The target is the MRM3-like substrate binding domain-containing protein from Streptomyces.

Target sequence: MTPIDAIKDPRIATARSLATRAGRDAAGLCLVEGPSLIRQARAAGARLAYVLTSVDATGDDPSLHAELCDAHMPVHTVRAGLLRKITGGAKPVDWLAVAHLPAPCSTVAPAGSPTRRPR

Starting minibinder: VSEREELEDELRQLEDFLDFLRLQAEALRRKHRRSGRAYSSEFRRQWSILMKAYASARRRLDEVKRRLRAA

A model of the two together, with the target as the first chain:
């Protein structure tokens, strides 16, 4: 499998569209950044669509890579530096997951913490 | 990349993740209500996992905000 090296690749283009609320709502997807949050999302029952890893960071977390492979999750390597363009942040991005949002239910958006009554 | 820029990146990551967890929890509650059943052990297990993840991310978010105010 060759690393993704083009900003126009459909998997990159989809991930870039998730930077906005409108893009997330239209696709029914969102981003989860970083190996720690990806692990936490999986433990919480989130459904991932695919995972992107920077080619220069794939070996830095072999246990996460193995876990995703064992689950038959698509993991795609990406040319160094390309993931940062998706998130727009200052620091390099090594791991980025595309996760399914739950199906929308109501036109009234809830607010507040799930551990407390909404405000 | 400065410490401030790293913290600002982490702040954005955590805010997005907390929003995602809220949506997951709301969806789980709706699924439970539609079933009409008493709280199942599976619902309680999933809810507990979500609440733990949310609390952990919230604590880190509060720490990041505190660090940014001090910077």
């Amino acid at each position: 499998m060759t690393p993704i090296d083009a900003i126009k690749d459909p998997r990159i283009a989809t991930a870039r569209s998730l930077a906005t609320r409108a893009g997330r709502d239209a696709a029914g997807l969102c981003l989860v950044e970083g190996p720690s949050l990806i692990r936490q999302a999986r433990a919480a029952g989130a459904r991932l669509a695919y995972v992107l890893t920077s080619v220069d960071a794939t070996g830095d977390d072999p246990s996460l890579h193995a876990e995703l492979c064992d689950a038959h999750m698509p993991v795609h390597t990406v040319r160094a530096g390309l993931l940062r363009k998706i998130t727009g942040g200052a620091k390099p991005v090594d791991w980025l997951a595309v996760a399914h949002l739950p199906a929308p239910c109501s036109t009234v958006a809830p607010a507040g913490s799930p551990t407390r009554r909404p405000r | 990349v400065s410490e401030r820029e790293e913290l600002e990146d982490e702040l954005r990551q955590l805010e997005d993740f907390l929003d995602f967890l809220r949506l997951q929890a709301e969806a789980l509650r709706r699924k439970h209500r539609r079933s009409g059943r008493a709280y199942s052990s599976e619902f309680r297990r999933q809810w507990s996992i979500l609440m733990k993840a949310y609390a952990s991310a919230r604590r880190r978010l509060d720490e990041v905000k505190r660090r940014l105010r001090a910077a």

All structures and effects on binding described here are computed estimates, untested by experiment.

## Variant 1: position 13

Tryptophan goes in place of the binder's Gln13, which lies against the target's Glu33 and hydrogen-bonds to it. Compared with the starting design, the first baseline, this variant ranks far lower for predicted binding and is dropped. No reliable pose emerges, possibly because the indole ring is too bulky here.

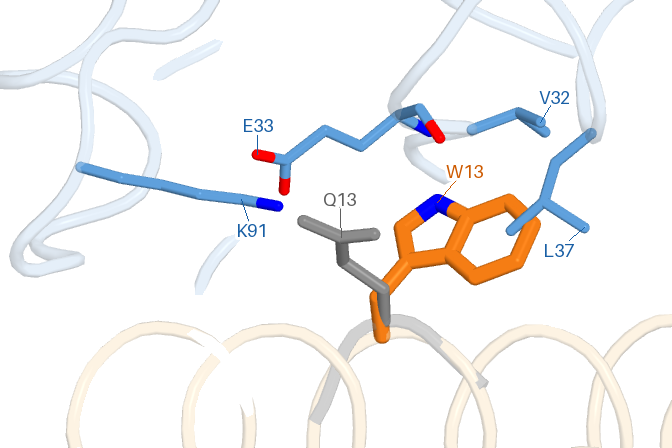
Tryptophan in place of Gln13, overlaid on the earlier pose near target Glu33 and Lys91, with the old side chain gray, the new one orange and the target blue. The close-ups each come from a single predicted structure, whose polar contacts are dashed; some don't hold up in repeat predictions, and the text doesn't count them.

## Variant 2: positions 12 and 17

Histidine goes in place of Arg12, which forms a salt bridge with target Glu33, and tyrosine in place of Phe17, which rests on target Val32, Leu37, Gln40 and Ala41. Together they yield a much looser predicted binder and are discarded. The pose is uncertain. Losing a charge or burying a hydroxyl could each be costly, but the pair cannot separate these effects.

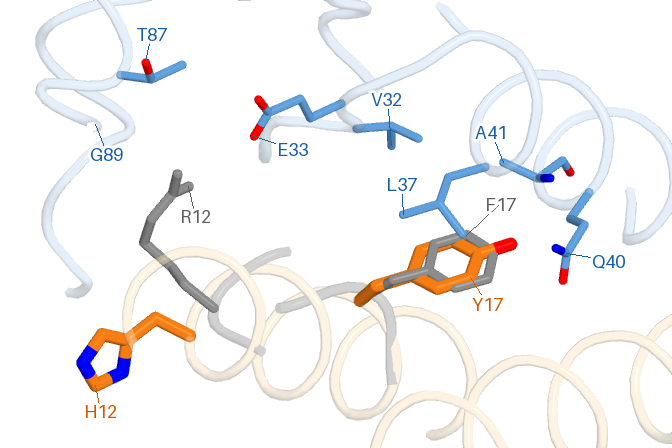
Histidine in place of Arg12 and tyrosine in place of Phe17, with target Val32, Glu33 and Leu37.

## Variant 3: position 12

Histidine in place of Arg12, the partner of target Glu33, is now tested alone. Predicted affinity worsens, so arginine stays. His12 finds no stable contact, the pose shifts, and binder Arg30 loses its hydrogen bond to the target's Ala103 backbone. Short and mostly neutral, histidine probably cannot sustain the salt bridge. The loss is smaller than with the pair, suggesting that Tyr17 adds harm of its own.

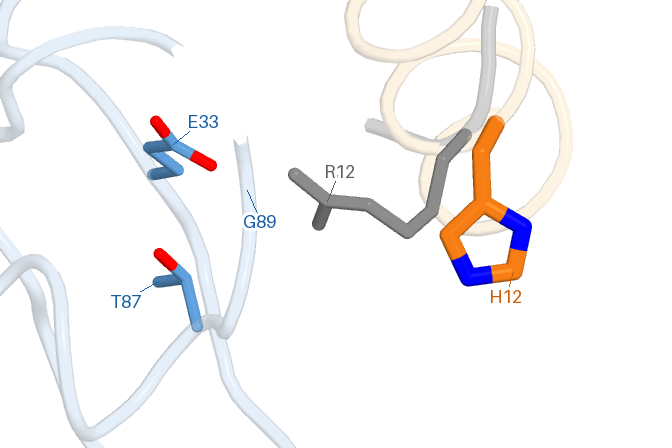
Histidine in place of Arg12, with target Glu33, Thr87 and Gly89.

## Variant 4: position 23

Tryptophan goes in place of Leu23, which touches target Pro102. The computed verdict is an impaired binder, and leucine is retained. Trp23 reaches both Leu101 and Pro102 of the target, and binder Gln24 gains a hydrogen bond to the target's Gly45 backbone. These gains leave the decline unexplained.

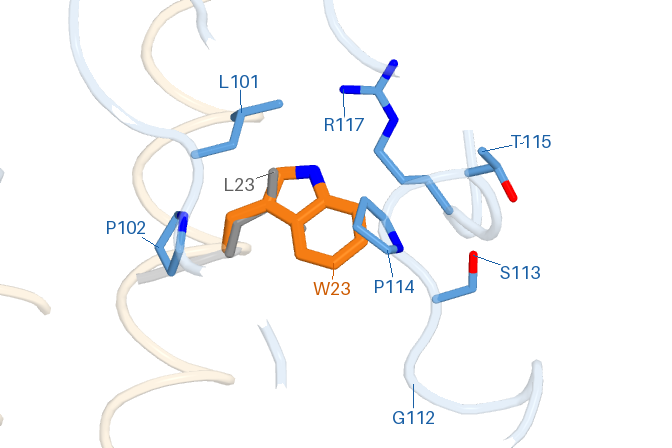
Tryptophan in place of Leu23, with target Leu101 and Pro102.

## Variant 5: position 20

Isoleucine goes in place of Phe20, which sits among target Cys30, Ala46, Ala99 and Leu101. Against the baseline, the variant ranks far lower for predicted binding and is set aside. It has no dependable pose. Isoleucine is hydrophobic, but its smaller, branched shape probably fills this site poorly.

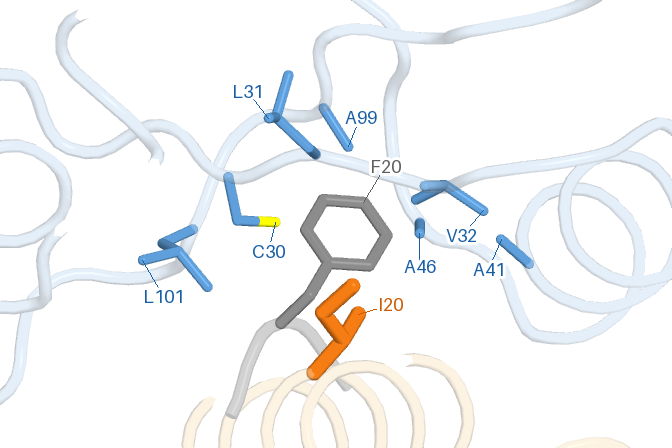
Isoleucine in place of Phe20, with target Cys30, Ala46, Ala99 and Leu101.

## Variant 6: position 24

Arginine goes in place of Gln24, which contacts target Pro102. This yields a tighter predicted binder, which becomes the baseline. Arg24 keeps Pro102, lies along target Gly45 and Ala46, and hydrogen-bonds to the backbone of Ala44 and Gly45. Its long chain likely helps by delivering hydrogen-bond donors to carbonyls at the end of a target helix. Elsewhere, binder Asp16 gains salt bridges with target Arg117 and Arg119, while binder Leu50 leaves target Ala44.

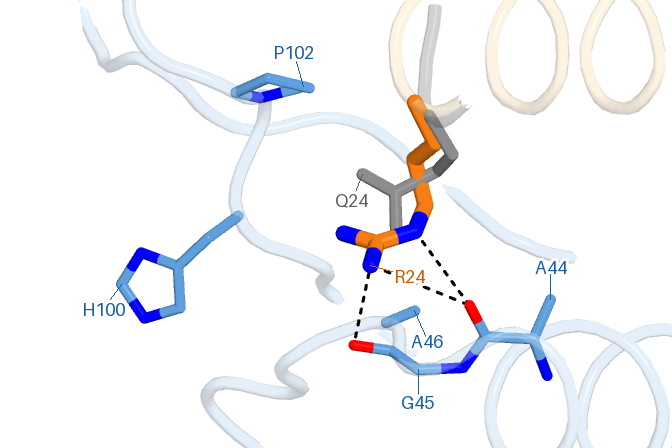
Arginine in place of Gln24, with target Ala44, Gly45, Ala46 and Pro102.

## Variant 7: position 22

Tryptophan goes in place of Arg22, which has no lasting target contact in the baseline. Modeled affinity falls, and the replacement is dropped. Trp22 lies against target Pro114, Thr115 and Arg116 and hydrogen-bonds to the Pro114 backbone, but binder Asp16 loses its salt bridge with target Arg117. Holding this probably flexible tail in a new position may cost more than it returns.

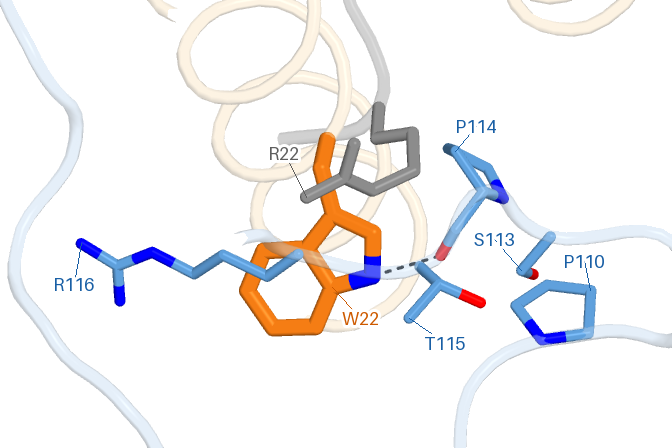
Tryptophan in place of Arg22, with target Pro114, Thr115 and Arg116.

## Variant 8: position 20

Histidine goes in place of Phe20, the ring bedded on target Cys30, Ala46, Ala99 and Leu101. The prediction is a severely impaired binder, so phenylalanine stays. No convincing pose is found. Taken with isoleucine, this smaller, polar ring suggests that the site needs size, flatness and hydrophobicity together.

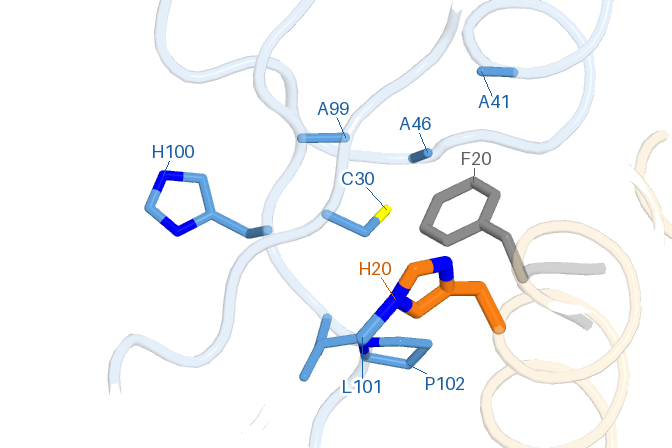
Histidine in place of Phe20, with target Cys30, Ala46, Ala99 and Leu101.

## Variant 9: position 17

Asparagine goes in place of Phe17, which covers target Val32, Leu37, Gln40 and Ala41. The variant ranks far below the baseline for predicted binding and is discarded. Asn17 holds no consistent contact, and the binder adopts a different pose. A small amide presumably cannot substitute for a nonpolar ring on this largely hydrophobic patch.

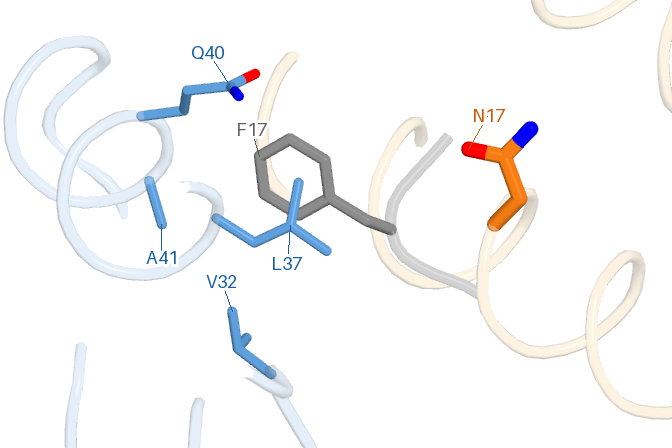
Asparagine in place of Phe17, with target Val32, Leu37, Gln40 and Ala41.

## Variant 10: positions 14 and 26

Valine goes in place of Leu14, which touches target Leu37, and phenylalanine in place of Glu26, which has no regular target partner. The pair yields a much looser predicted binder, and neither is kept. The pose is unresolved. Valine's shorter reach and weaker helix preference could matter, but neither replacement can be singled out.

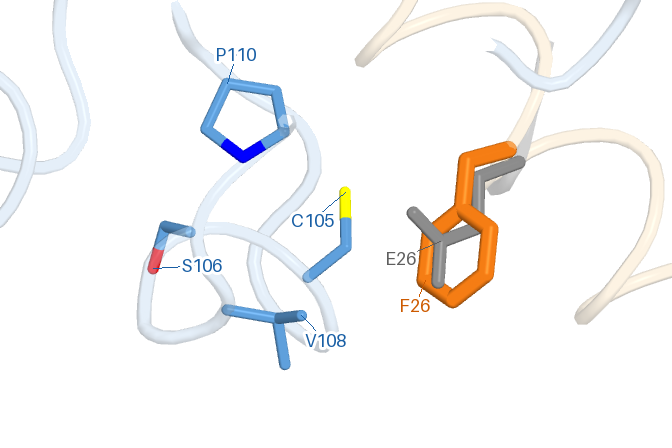
Phenylalanine in place of Glu26, with target Cys105, Val108 and Pro110.

## Variant 11: position 58

Valine goes in place of Arg58, a residue of the binder's second helix with no persistent target contact. Predicted affinity drops sharply, so arginine remains. Val58 also lacks a partner, while binder Asp16 loses target Arg117 and binder Ala27 loses target Pro102. Local contacts do not explain so large an effect, though valine may unsettle the helix.

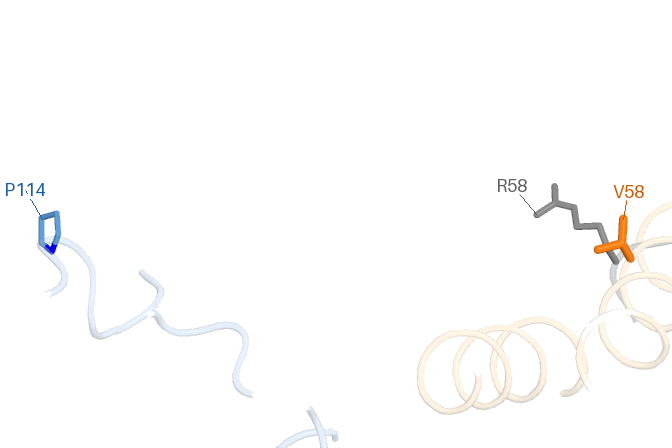
Valine in place of Arg58, with target Pro114.

## Variant 12: position 6

Tryptophan goes in place of Glu6, which lies against target Lys91. The computed verdict is an improved binder, and it becomes the baseline. Trp6 contacts both Lys91 and Pro92, whose hydrocarbon surfaces plausibly suit a broad ring. Binder Gln13 also trades its hydrogen bond with the target's Glu33 side chain for bonds to the Glu33 backbone and Lys91, and it meets target Leu37 as binder Leu14 loses that contact.

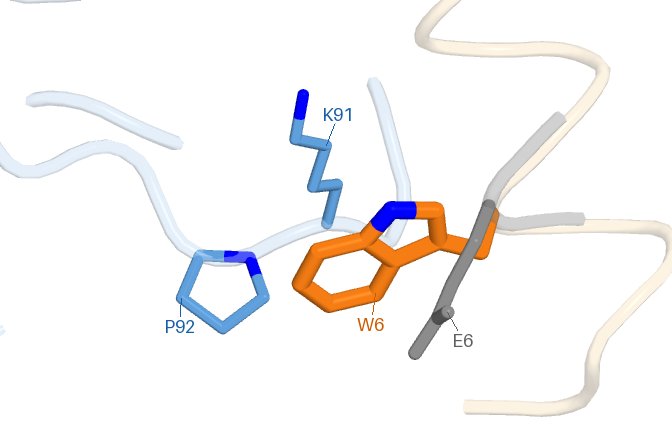
Tryptophan in place of Glu6, with target Lys91 and Pro92.

## Variant 13: position 5

Valine goes in place of Glu5, which rests on target Ala90. Relative to the baseline, predicted binding ranks far lower, and glutamate stays. Val5 only grazes Ala90, and binder Asp16 loses its salt bridge to target Arg117. Shorter reach or a less stable start to the helix may contribute, though the contacts hardly account for the size of the loss.

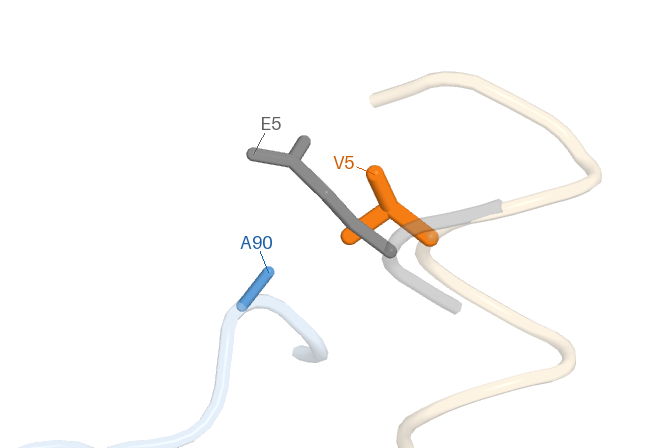
Valine in place of Glu5, with target Ala90.

## Variant 14: position 6

Valine goes in place of Trp6, which spans target Lys91 and Pro92. This yields a looser predicted binder, so tryptophan is retained. Val6 touches only Lys91, and binder Gln13 reverts to its earlier hydrogen bond. Glutamate and valine both miss Pro92, suggesting that reach matters here beyond hydrophobicity alone.

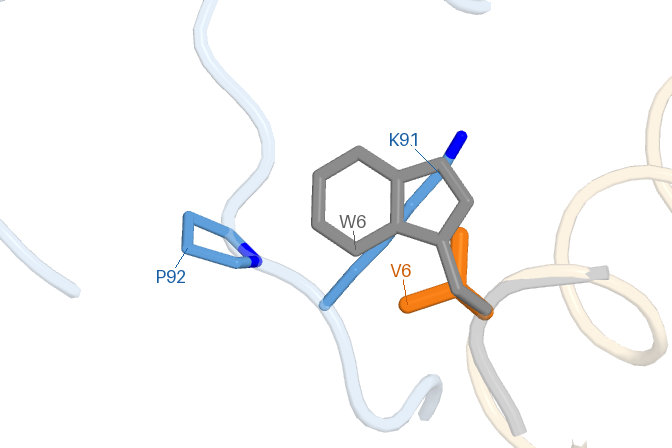
Valine in place of Trp6, with target Lys91 and Pro92.

## Variant 15: position 12

Tryptophan goes in place of Arg12, which in this baseline lies against target Arg119. Expected affinity worsens greatly, and the replacement is dropped. No trustworthy pose results. As with histidine, a ring seems a poor substitute for a flexible, charged chain near target Glu33.

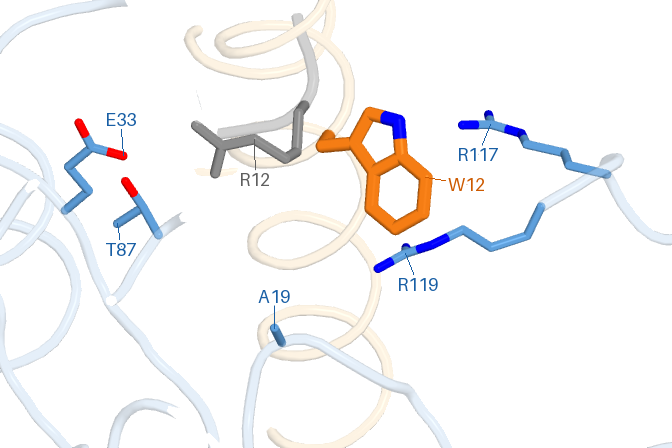
Tryptophan in place of Arg12, with target Glu33, Arg117 and Arg119.

## Variant 16: positions 13 and 14

Isoleucine goes in place of Gln13, which touches target Glu33 and Leu37 and hydrogen-bonds to Lys91 and the Glu33 backbone. Methionine goes in place of Leu14, now without a steady contact. The prediction is an improved binder, and both are kept. Ile13 rests on Glu33, Met14 reaches Leu37, and binder Glu10 gains a salt bridge with target Lys91. Better packing and the new charge pair may outweigh the lost hydrogen bonds, but the credit cannot be divided between the replacements.

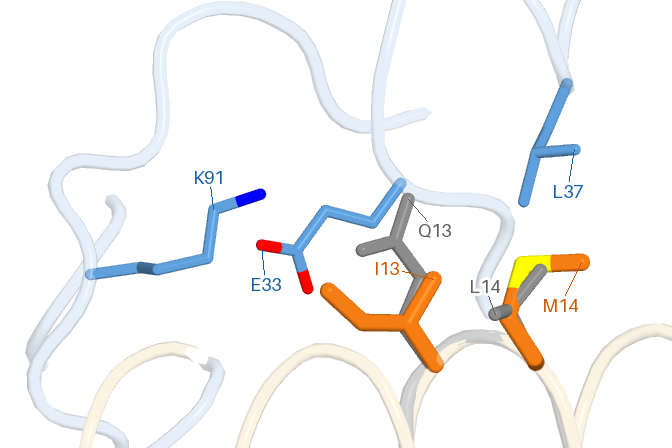
Isoleucine in place of Gln13 and methionine in place of Leu14, with target Glu33, Leu37 and Lys91.

## What the predictions favor

The best design carries Trp6, Ile13, Met14 and Arg24. Its predicted binding is far better than the starting design's, and its interface is modeled with confidence.

Final sequence: VSEREWLEDELRIMEDFLDFLRLRAEALRRKHRRSGRAYSSEFRRQWSILMKAYASARRRLDEVKRRLRAA

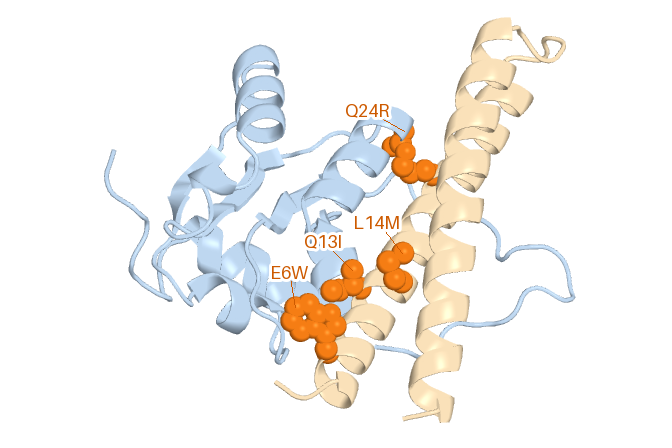
The final complex, with the target pale blue, the binder pale orange and the side chains that differ from the start as orange spheres.

The predictions favor an interface carried mainly by the binder's first helix and centered on nonpolar rings: Phe17 on the target patch around Val32 and Leu37, and Phe20 among target Cys30, Ala46, Ala99 and Leu101. A broad ring suits position 6, over target Lys91 and Pro92. Isoleucine at 13 and methionine at 14 are favored as a pair.

Around this core, the models prefer long, charged side chains: Arg24 for the target's backbone at Ala44 and Gly45, and Arg12 for target Glu33. In the final model, binder Glu10, Glu15 and Asp16 also pair with target Lys91, Arg117 and Arg119, respectively.

The predictions argue against smaller or more polar residues at binder positions 17 and 20, rings at 12, tryptophan at 13, 22 or 23, and valine at 5, 6 or 58. Added contacts alone, particularly with the target's tail, do not ensure better predicted binding.